Designing a minibinder against a Streptomyces cellulose binding domain

An exposed protein surface made of aromatic rings, polar side chains and stretches of backbone poses a mixed chemical problem. A binder has to cover the rings while replacing the hydrogen bonds that polar groups would otherwise make with water. The target here, a cellulose binding domain-containing protein from Streptomyces, offered such a surface to a 91-residue minibinder. Every structure and outcome below was computed, and none was measured.

Target sequence: MTGLTAGTAYTFAVYARDAAGNRSPRSAPVNITTEDTPGGTCSVVHRATNEWPGGFQGEIVIRNTGTTAVNGWTLAFAFADGQTITNMWGGTPTQTGADVRVAAASYTAGIPAGGSVTVGFIGSKGATNTAPTAFTLNGGTCAAA

Starting binder: DEVVKYYELEGRTAKITTELPPETGDMFSVDAYVKDENITPSLKRLVRRVARETGIEMARERGYDVSKYRLSLFPFSIYNGHAVNALLQKQ

Computed backbone of the complex, before any changes:
């Protein structure tokens, strides 16, 4: 397993625990270059870690790419395929239609500079389950990772 | 609501807090966590055990017949700590 290099573009096909790059009983993905996005102080990735008819388990990793600690956060994003959150840990969701806001729990509110926190959830879905790629944290646009 | 329990582990006291997250329909879940800068495998195992045991206790206190539910445990990292979500889903 090799680490990812900044400035490399990639697309995950992601996994019920072992999906990377190509929807797989996986692994080992298509390698695509990632880019550093100027101006952001956060980087967020959402992936489905397990899927079944009508539902899925999701994981959101929020990384603080800035130079100061985050103390309290609200994450915002939108689902494209009518997904809903039915149970979440690590944060408190509020969903209106496609739009989701996640408030930090007391024990996840601190994110040190260069650090990350993870939010997990169970969601509902239909036939498609497109992962969100556009996130804001405390109103600031986050880089895609 | 929360339940706080104290344990002796590796020569020190671990304070493990278990909380109910906001309700989400027909599931019952709790988050158990510890705040500590030194998260060892033994401490992770302890938090996982507490999530299971205290989650079941709290569900029973609220009238859930736990035998009709499937239990899942979801560990996750927090800053200077470790957490486990225990989720009961009706079978």
């Amino acid at each position: 397993m090799t680490g990812l290099t900044a400035g490399t573009a990639y697309t995950f096909a992601v996994y019920a625990r072992d999906a990377a790059g190509n929807r797989s009983p996986r692994s080992a993905p298509v390698n695509i270059t990632t880019e550093d996005t100027p101006g952001g102080t956060c980087s967020v990735v959402h992936r489905a870690t397990n899927e079944w008819p009508g539902g899925f388990q999701g994981e959101i990793v929020i990384r603080n790419t800035g130079t100061t600690a985050v103390n309290g956060w609200t994450l915002a994003f939108a689902f494209a395929d009518g997904q809903t959150i039915t149970n979440m840990w690590g944060g408190t969701p509020t969903q209106t239609g496609a739009d989701v806001r996640v408030a930090a729990a007391s024990y996840t509110a601190g994110i040190p500079a260069g650090g990350s926190v993870t939010v997990g959830f169970i969601g509902s879905k239909g036939a498609t389950n497109t992962a969100p790629t556009a996130f804001t944290l405390n109103g600031g646009t986050c880089a895609a990772a | 609501d929360e339940v706080v329990k104290y344990y002796e582990l590796e020569g020190r006291t671990a304070k493990i807090t278990t909380e109910l997250p906001p309700e989400t329909g027909d599931m019952f879940s709790v988050d158990a966590y510890v705040k500590d800068e030194n998260i060892t495998p033994s401490l992770k195992r302890l938090v996982r055990r507490v999530a299971r045991e205290t989650g079941i206790e709290m569900a029973r206190e609220r009238g859930y017949d736990v035998s009709k539910y499937r239990l899942s445990l979801f560990p996750f990292s927090i800053y200077n700590g470790h957490a486990v979500n225990a989720l009961l889903q009706k079978q």

In the starting model, binder strands lay across the target's N87 and W89, both on a strand, and its Y107, on a helix. A script chose the substitutions, all in the binder. Each candidate was compared with the reference, the best design so far, and its substitutions were kept only if it outscored that design.

1. S29T altered a binder strand serine that hydrogen-bonded to the target's N87. The candidate was inferior by the score. It yielded no reliable bound arrangement, so its contacts could not be read. Threonine keeps the hydroxyl, but its extra methyl group may have been hard to accommodate.

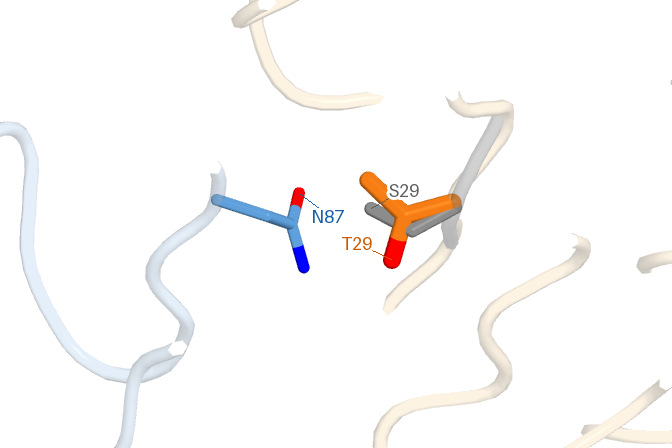
S29T laid onto the earlier pose near target N87, with the old side chain gray, the new one orange and target residues blue. These views use one predicted model apiece and draw its polar contacts as dashes; the discussion ignores those that don't recur across predictions.

2. E19D/P22Q changed a loop glutamate that touched the target's Y107 and a strand proline that rested on its T92. By the model, this pair was more likely to bind, and it became the reference. D19 stayed against Y107, while Q22 hydrogen-bonded to the backbone of target M88. Binder D31 also gained contact with target W89 and a hydrogen bond to the backbone of target G90. The added bonds plausibly helped, though neither substitution can be credited alone.

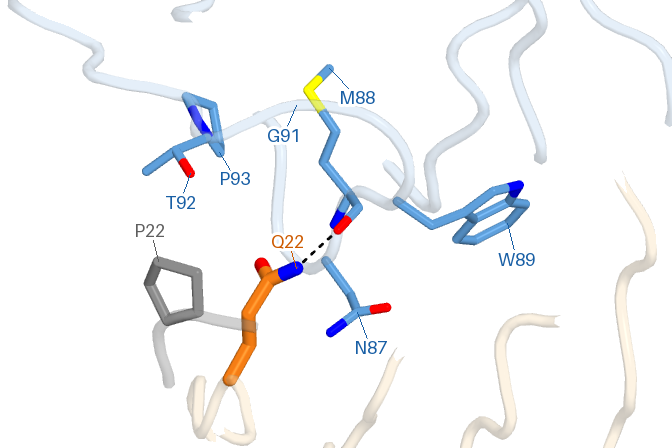
P22Q with target N87, M88, W89, G91, T92 and P93.

3. P21S replaced a loop proline that had no lasting contact with the target. The result was inferior by the score. S21 bonded to the target's M88 backbone and binder K35 to its Y107 backbone, but binder D19 left Y107 and D31 lost both of its recent gains. Proline restricts the chain, so it may have been holding neighboring residues in place.

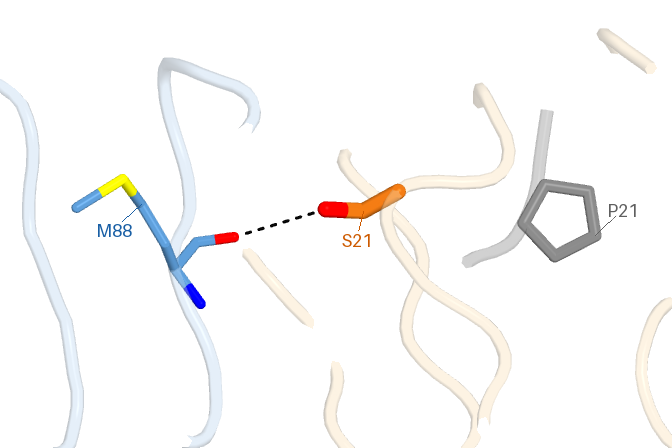
P21S near target M88, with the old binder laid onto the new pose.

4. T24V exchanged a hydroxyl for a methyl group on a strand residue that only grazed the target's T86. The model rated this candidate less likely to bind. Valine's contact with T86 was just as faint, leaving the decline unexplained.

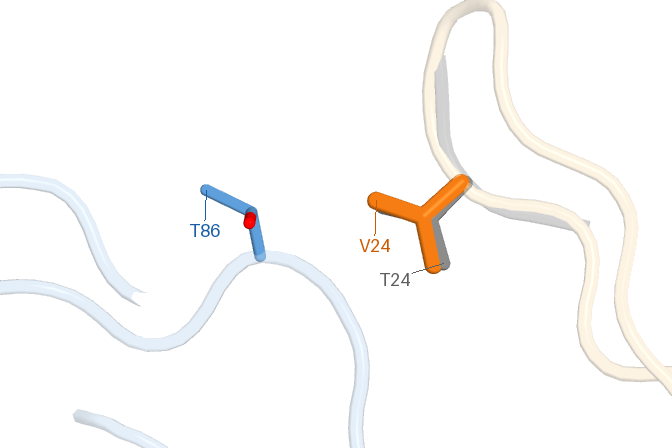
T24V near target T86, with the old binder laid onto the new pose.

5. F74Q put an amide in place of a strand phenylalanine lying against the target's W89. It proved superior by the score and was carried forward. Q74 still lay against W89, binder Q22 gained contact with target N87, and binder M27 lost contact with target T86. Glutamine may suit this spot because it can cover part of the tryptophan while remaining compatible with water.

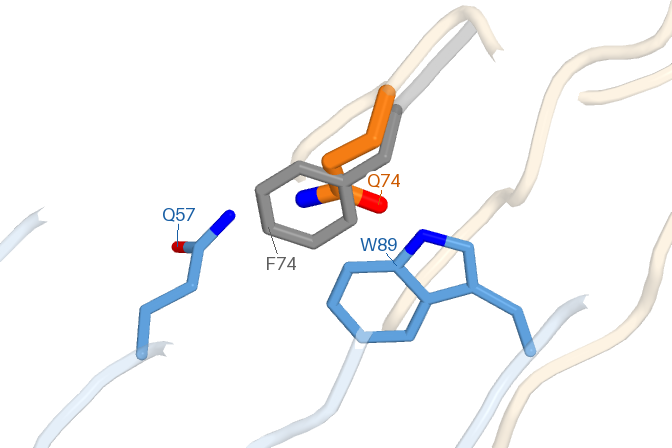
F74Q with target Q57 and W89.

6. Y33V shortened a strand tyrosine that leaned on the target's Y107. Binding became less likely, by the model. Valine still reached Y107, but binder D19 no longer did, and binder D31 lost its bond to the target's G90 backbone. The larger ring probably helped organize the residues around it.

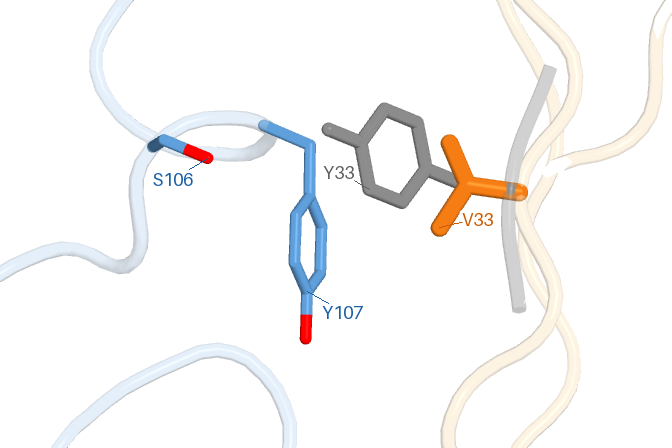
Y33V with target S106 and Y107.

7. L87Y enlarged a binder strand leucine that sat against the target's I122. This candidate was far inferior by the score. The binder shifted, and Y87 met target N87 instead. Three other binder-to-target links disappeared: Q22 with N87, M27 with I122, and the hydrogen bond from T24 to the T86 backbone that this reference had. A long, rigid ring seemed to fit poorly where leucine had been.

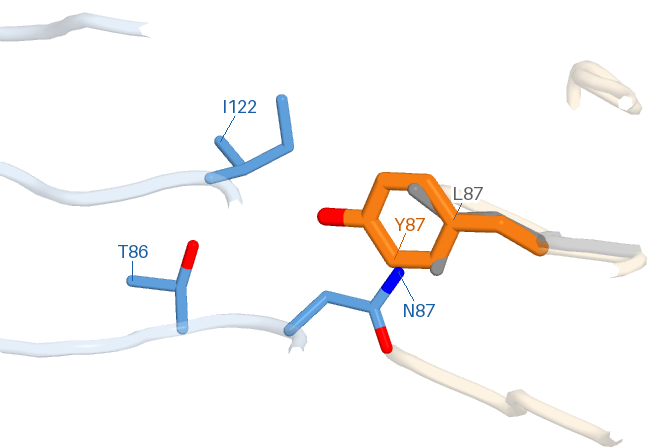
L87Y near target T86, N87 and I122, with the old binder laid onto the new pose.

8. P21S was tried on the reference that now carried Q74, where the proline still had no regular partner on the target. By the model, it was far less likely to bind. No dependable pose emerged, so contacts could not explain the result, though a loosened loop remained a plausible cause.

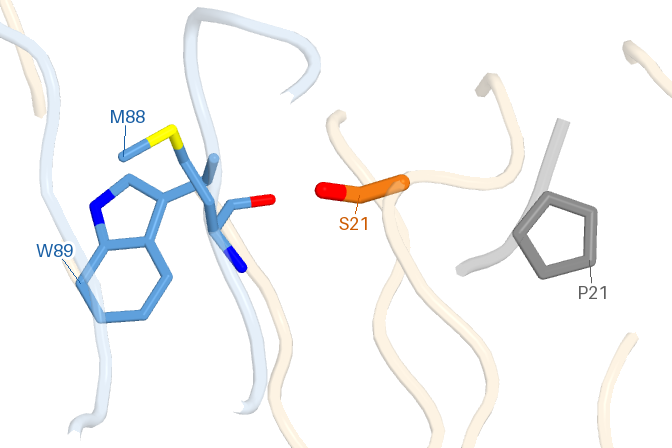
P21S laid onto the earlier pose near target M88 and W89.

9. G25E added a charged side chain at a loop glycine that made no consistent target contact. The score placed it below the reference as inferior. Glutamate found no partner either, and binder Q22 lost contact with target N87. The loop may have needed a backbone shape that glycine adopts more easily.

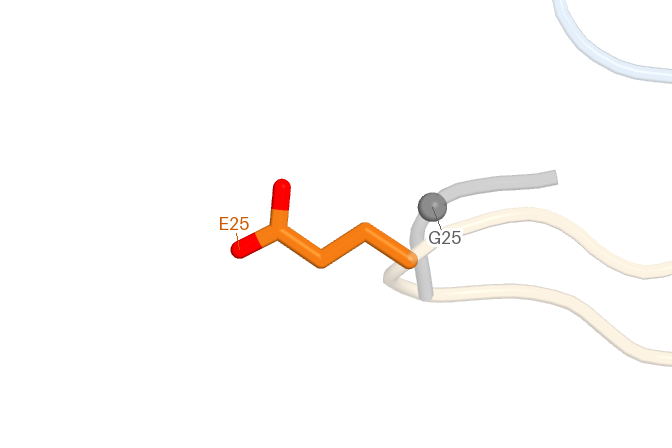
G25E, with no target residue close enough to be drawn.

10. T24Q lengthened the strand threonine, which in this reference touched the target's T86 and hydrogen-bonded to its backbone. The candidate was less likely to bind, by the model. Glutamine kept the contact but not the bond, and binder Q22 parted from target N87. Taken with the valine result, this suggested a preference for a side chain that is both short and polar.

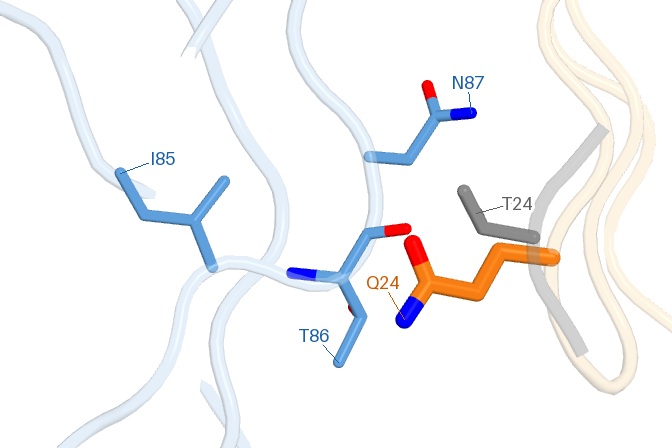
T24Q with target I85, T86 and N87.

11. D31N removed the charge from a strand aspartate that touched the target's W89 and Y107 and hydrogen-bonded to both Y107 and the G90 backbone. It came out far inferior by the score. The pose moved, N31 retained only the interactions with Y107, and binder Q22 lost target N87. Aspartate can accept hydrogen bonds through both oxygens, so turning one into a donor group probably broke the bridge between the two target segments.

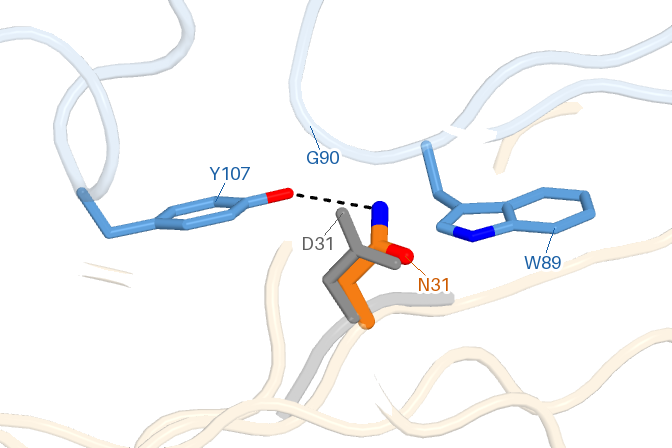
D31N with target W89, G90 and Y107.

12. Y79W widened the ring of a loop residue whose only target partner was P112. The model judged it more likely to bind, making it the new reference. Tryptophan spread across target A69, G110, I111 and P112, although binder F76 lost contact with target Y107. The broad indole probably covered more of this largely nonpolar patch of loops.

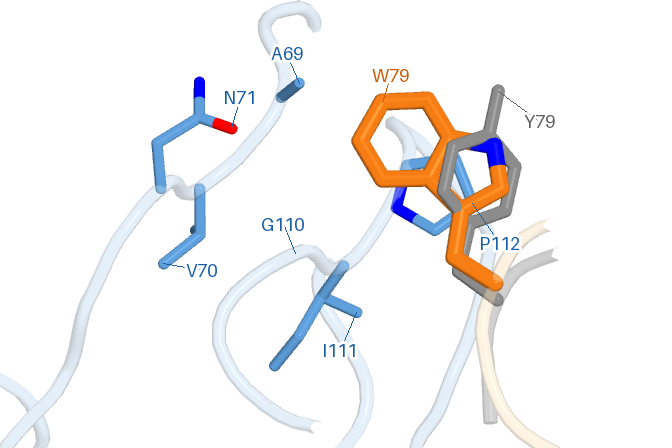
Y79W with target A69, V70, N71, G110, I111 and P112.

13. L87Y was applied to the W79 reference, in which the binder's leucine touched both N87 and I122 of the target. It was far less likely to bind, by the model. The binder moved again, and tyrosine kept only the N87 contact. Binder F76 returned to target Y107, but that apparently did not offset the poor fit at position 87.

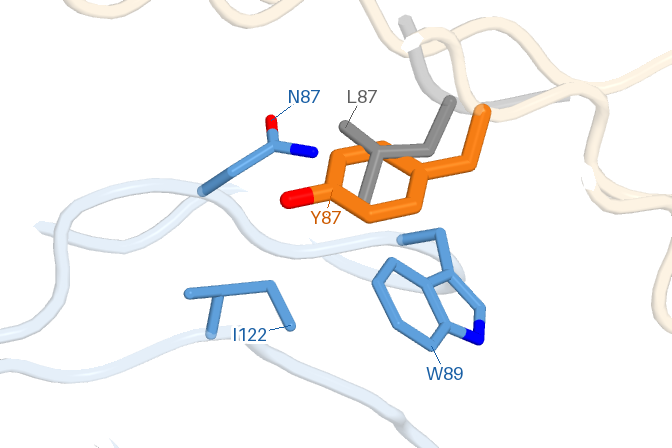
L87Y with target N87, W89 and I122.

14. D19E/L87Y restored the original loop glutamate where aspartate touched the target's Y107, and replaced the leucine lying against its N87 and I122. By the score, the combination was far inferior. Both new residues kept those partners, and binder F76 regained Y107. However, binder T24 lost its bond to the target's T86 backbone and binder M27 lost I122. Given its earlier results alone, tyrosine was the likelier cause, perhaps by crowding its neighbors, while the effect of D19E remained unresolved.

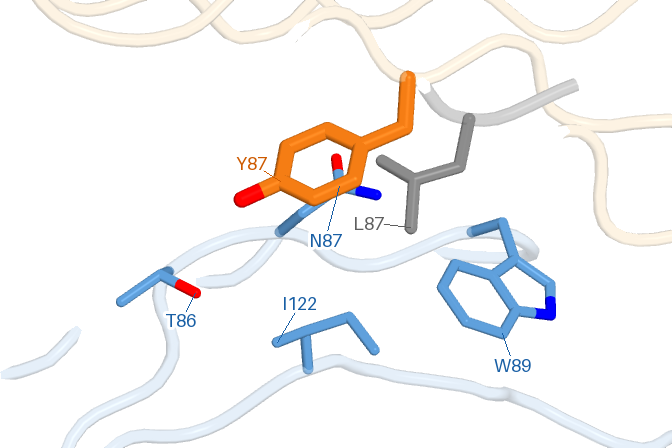
L87Y with target T86, N87, W89 and I122.

15. Y33V again removed the strand ring resting on the target's Y107, this time alongside W79. The model found binding less likely. Valine maintained the contact and binder F76 also reached Y107, but binder D31 once more lost its bond to the target's G90 backbone. That repeated loss suggested that Y33 helped position D31.

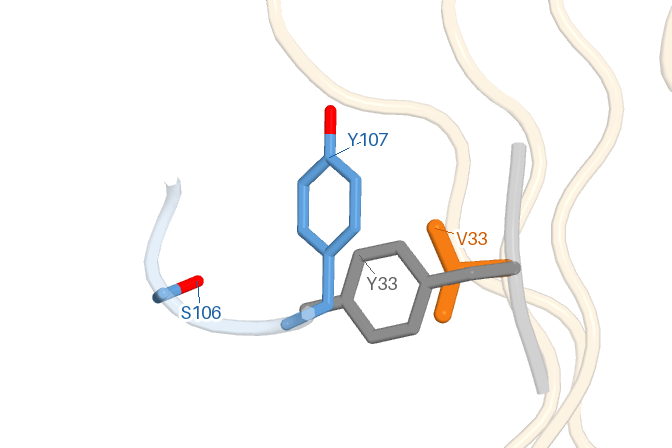
Y33V with target S106 and Y107.

16. P21S was made in the W79 reference, whose loop proline likewise lacked any persistent target contact. This candidate was far inferior by the score. Serine bonded to the target's M88 backbone, while binder Q22 and F76 picked up target P93 and Y107, respectively. Yet the bond from binder D31 to the target's G90 backbone vanished. The geometry imposed by proline seemed to matter more than the added contacts.

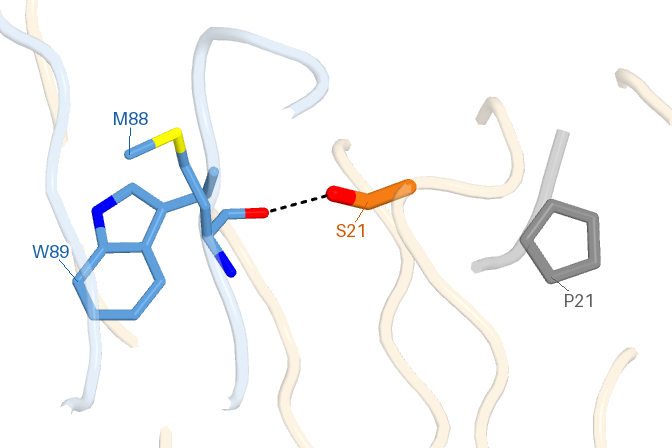
P21S near target M88 and W89, with the old binder laid onto the new pose.

17. W79A stripped away the loop indole covering the target's A69, G110, I111 and P112. By the model, it was less likely to bind than the reference. Alanine reached only P112, though binder F76 recovered target Y107. Since tryptophan had now outscored both tyrosine and alanine, broad coverage was the likely advantage.

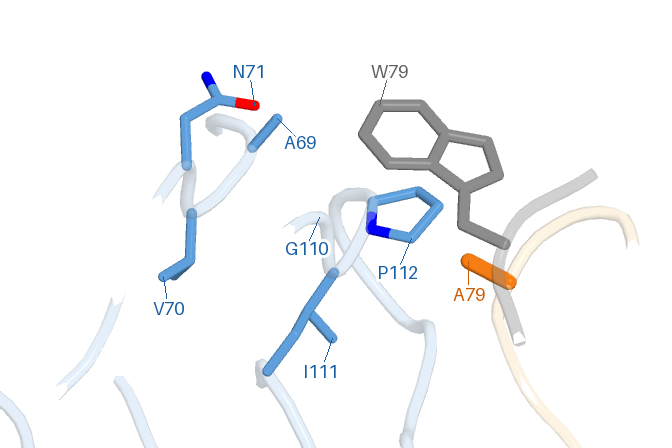
W79A with target A69, V70, N71, G110, I111 and P112.

The best design overall was candidate 12, carrying E19D/P22Q/F74Q/Y79W. It was far superior to the starting binder by the score, and its interface was predicted with confidence.

Final binder: DEVVKYYELEGRTAKITTDLPQETGDMFSVDAYVKDENITPSLKRLVRRVARETGIEMARERGYDVSKYRLSLQPFSIWNGHAVNALLQKQ

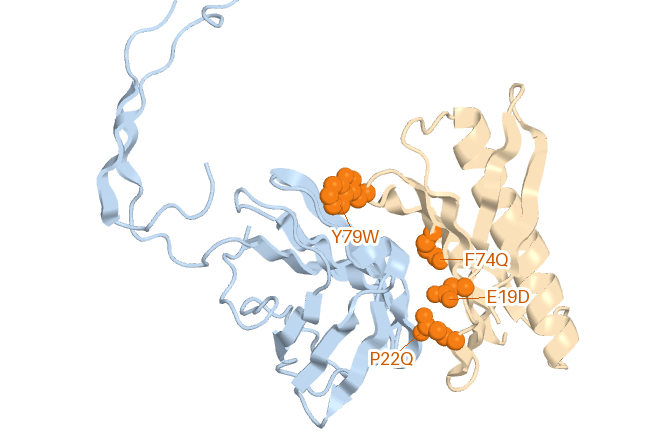
The final complex, with the target pale blue, the binder pale orange and the side chains that differ from the start as orange spheres.

For this target, the predictions favored hydrogen bonds along the T86 to G90 stretch, with nonpolar cover nearby. On the binder, that meant a short polar T24 at the target's T86 backbone, a small S29 at its N87, and a charged D31 bridging its G90 and Y107. Binder Q22 added a bond to the target's M88 backbone, though its benefit was never separated from that of D19.

The model also preferred an aromatic Y33 against target Y107, glutamine over phenylalanine at binder position 74 against target W89, a broad W79 over the loops around target P112, and an aliphatic L87 against target I122. Binder M27, K35, F76, I78 and N85 completed the interface but were never varied. The predictions argued against neutralizing binder D31, shrinking Y33 or W79, putting tyrosine at 87, or replacing P21 and G25, which seemed to shape the binder's loops without steady contacts of their own.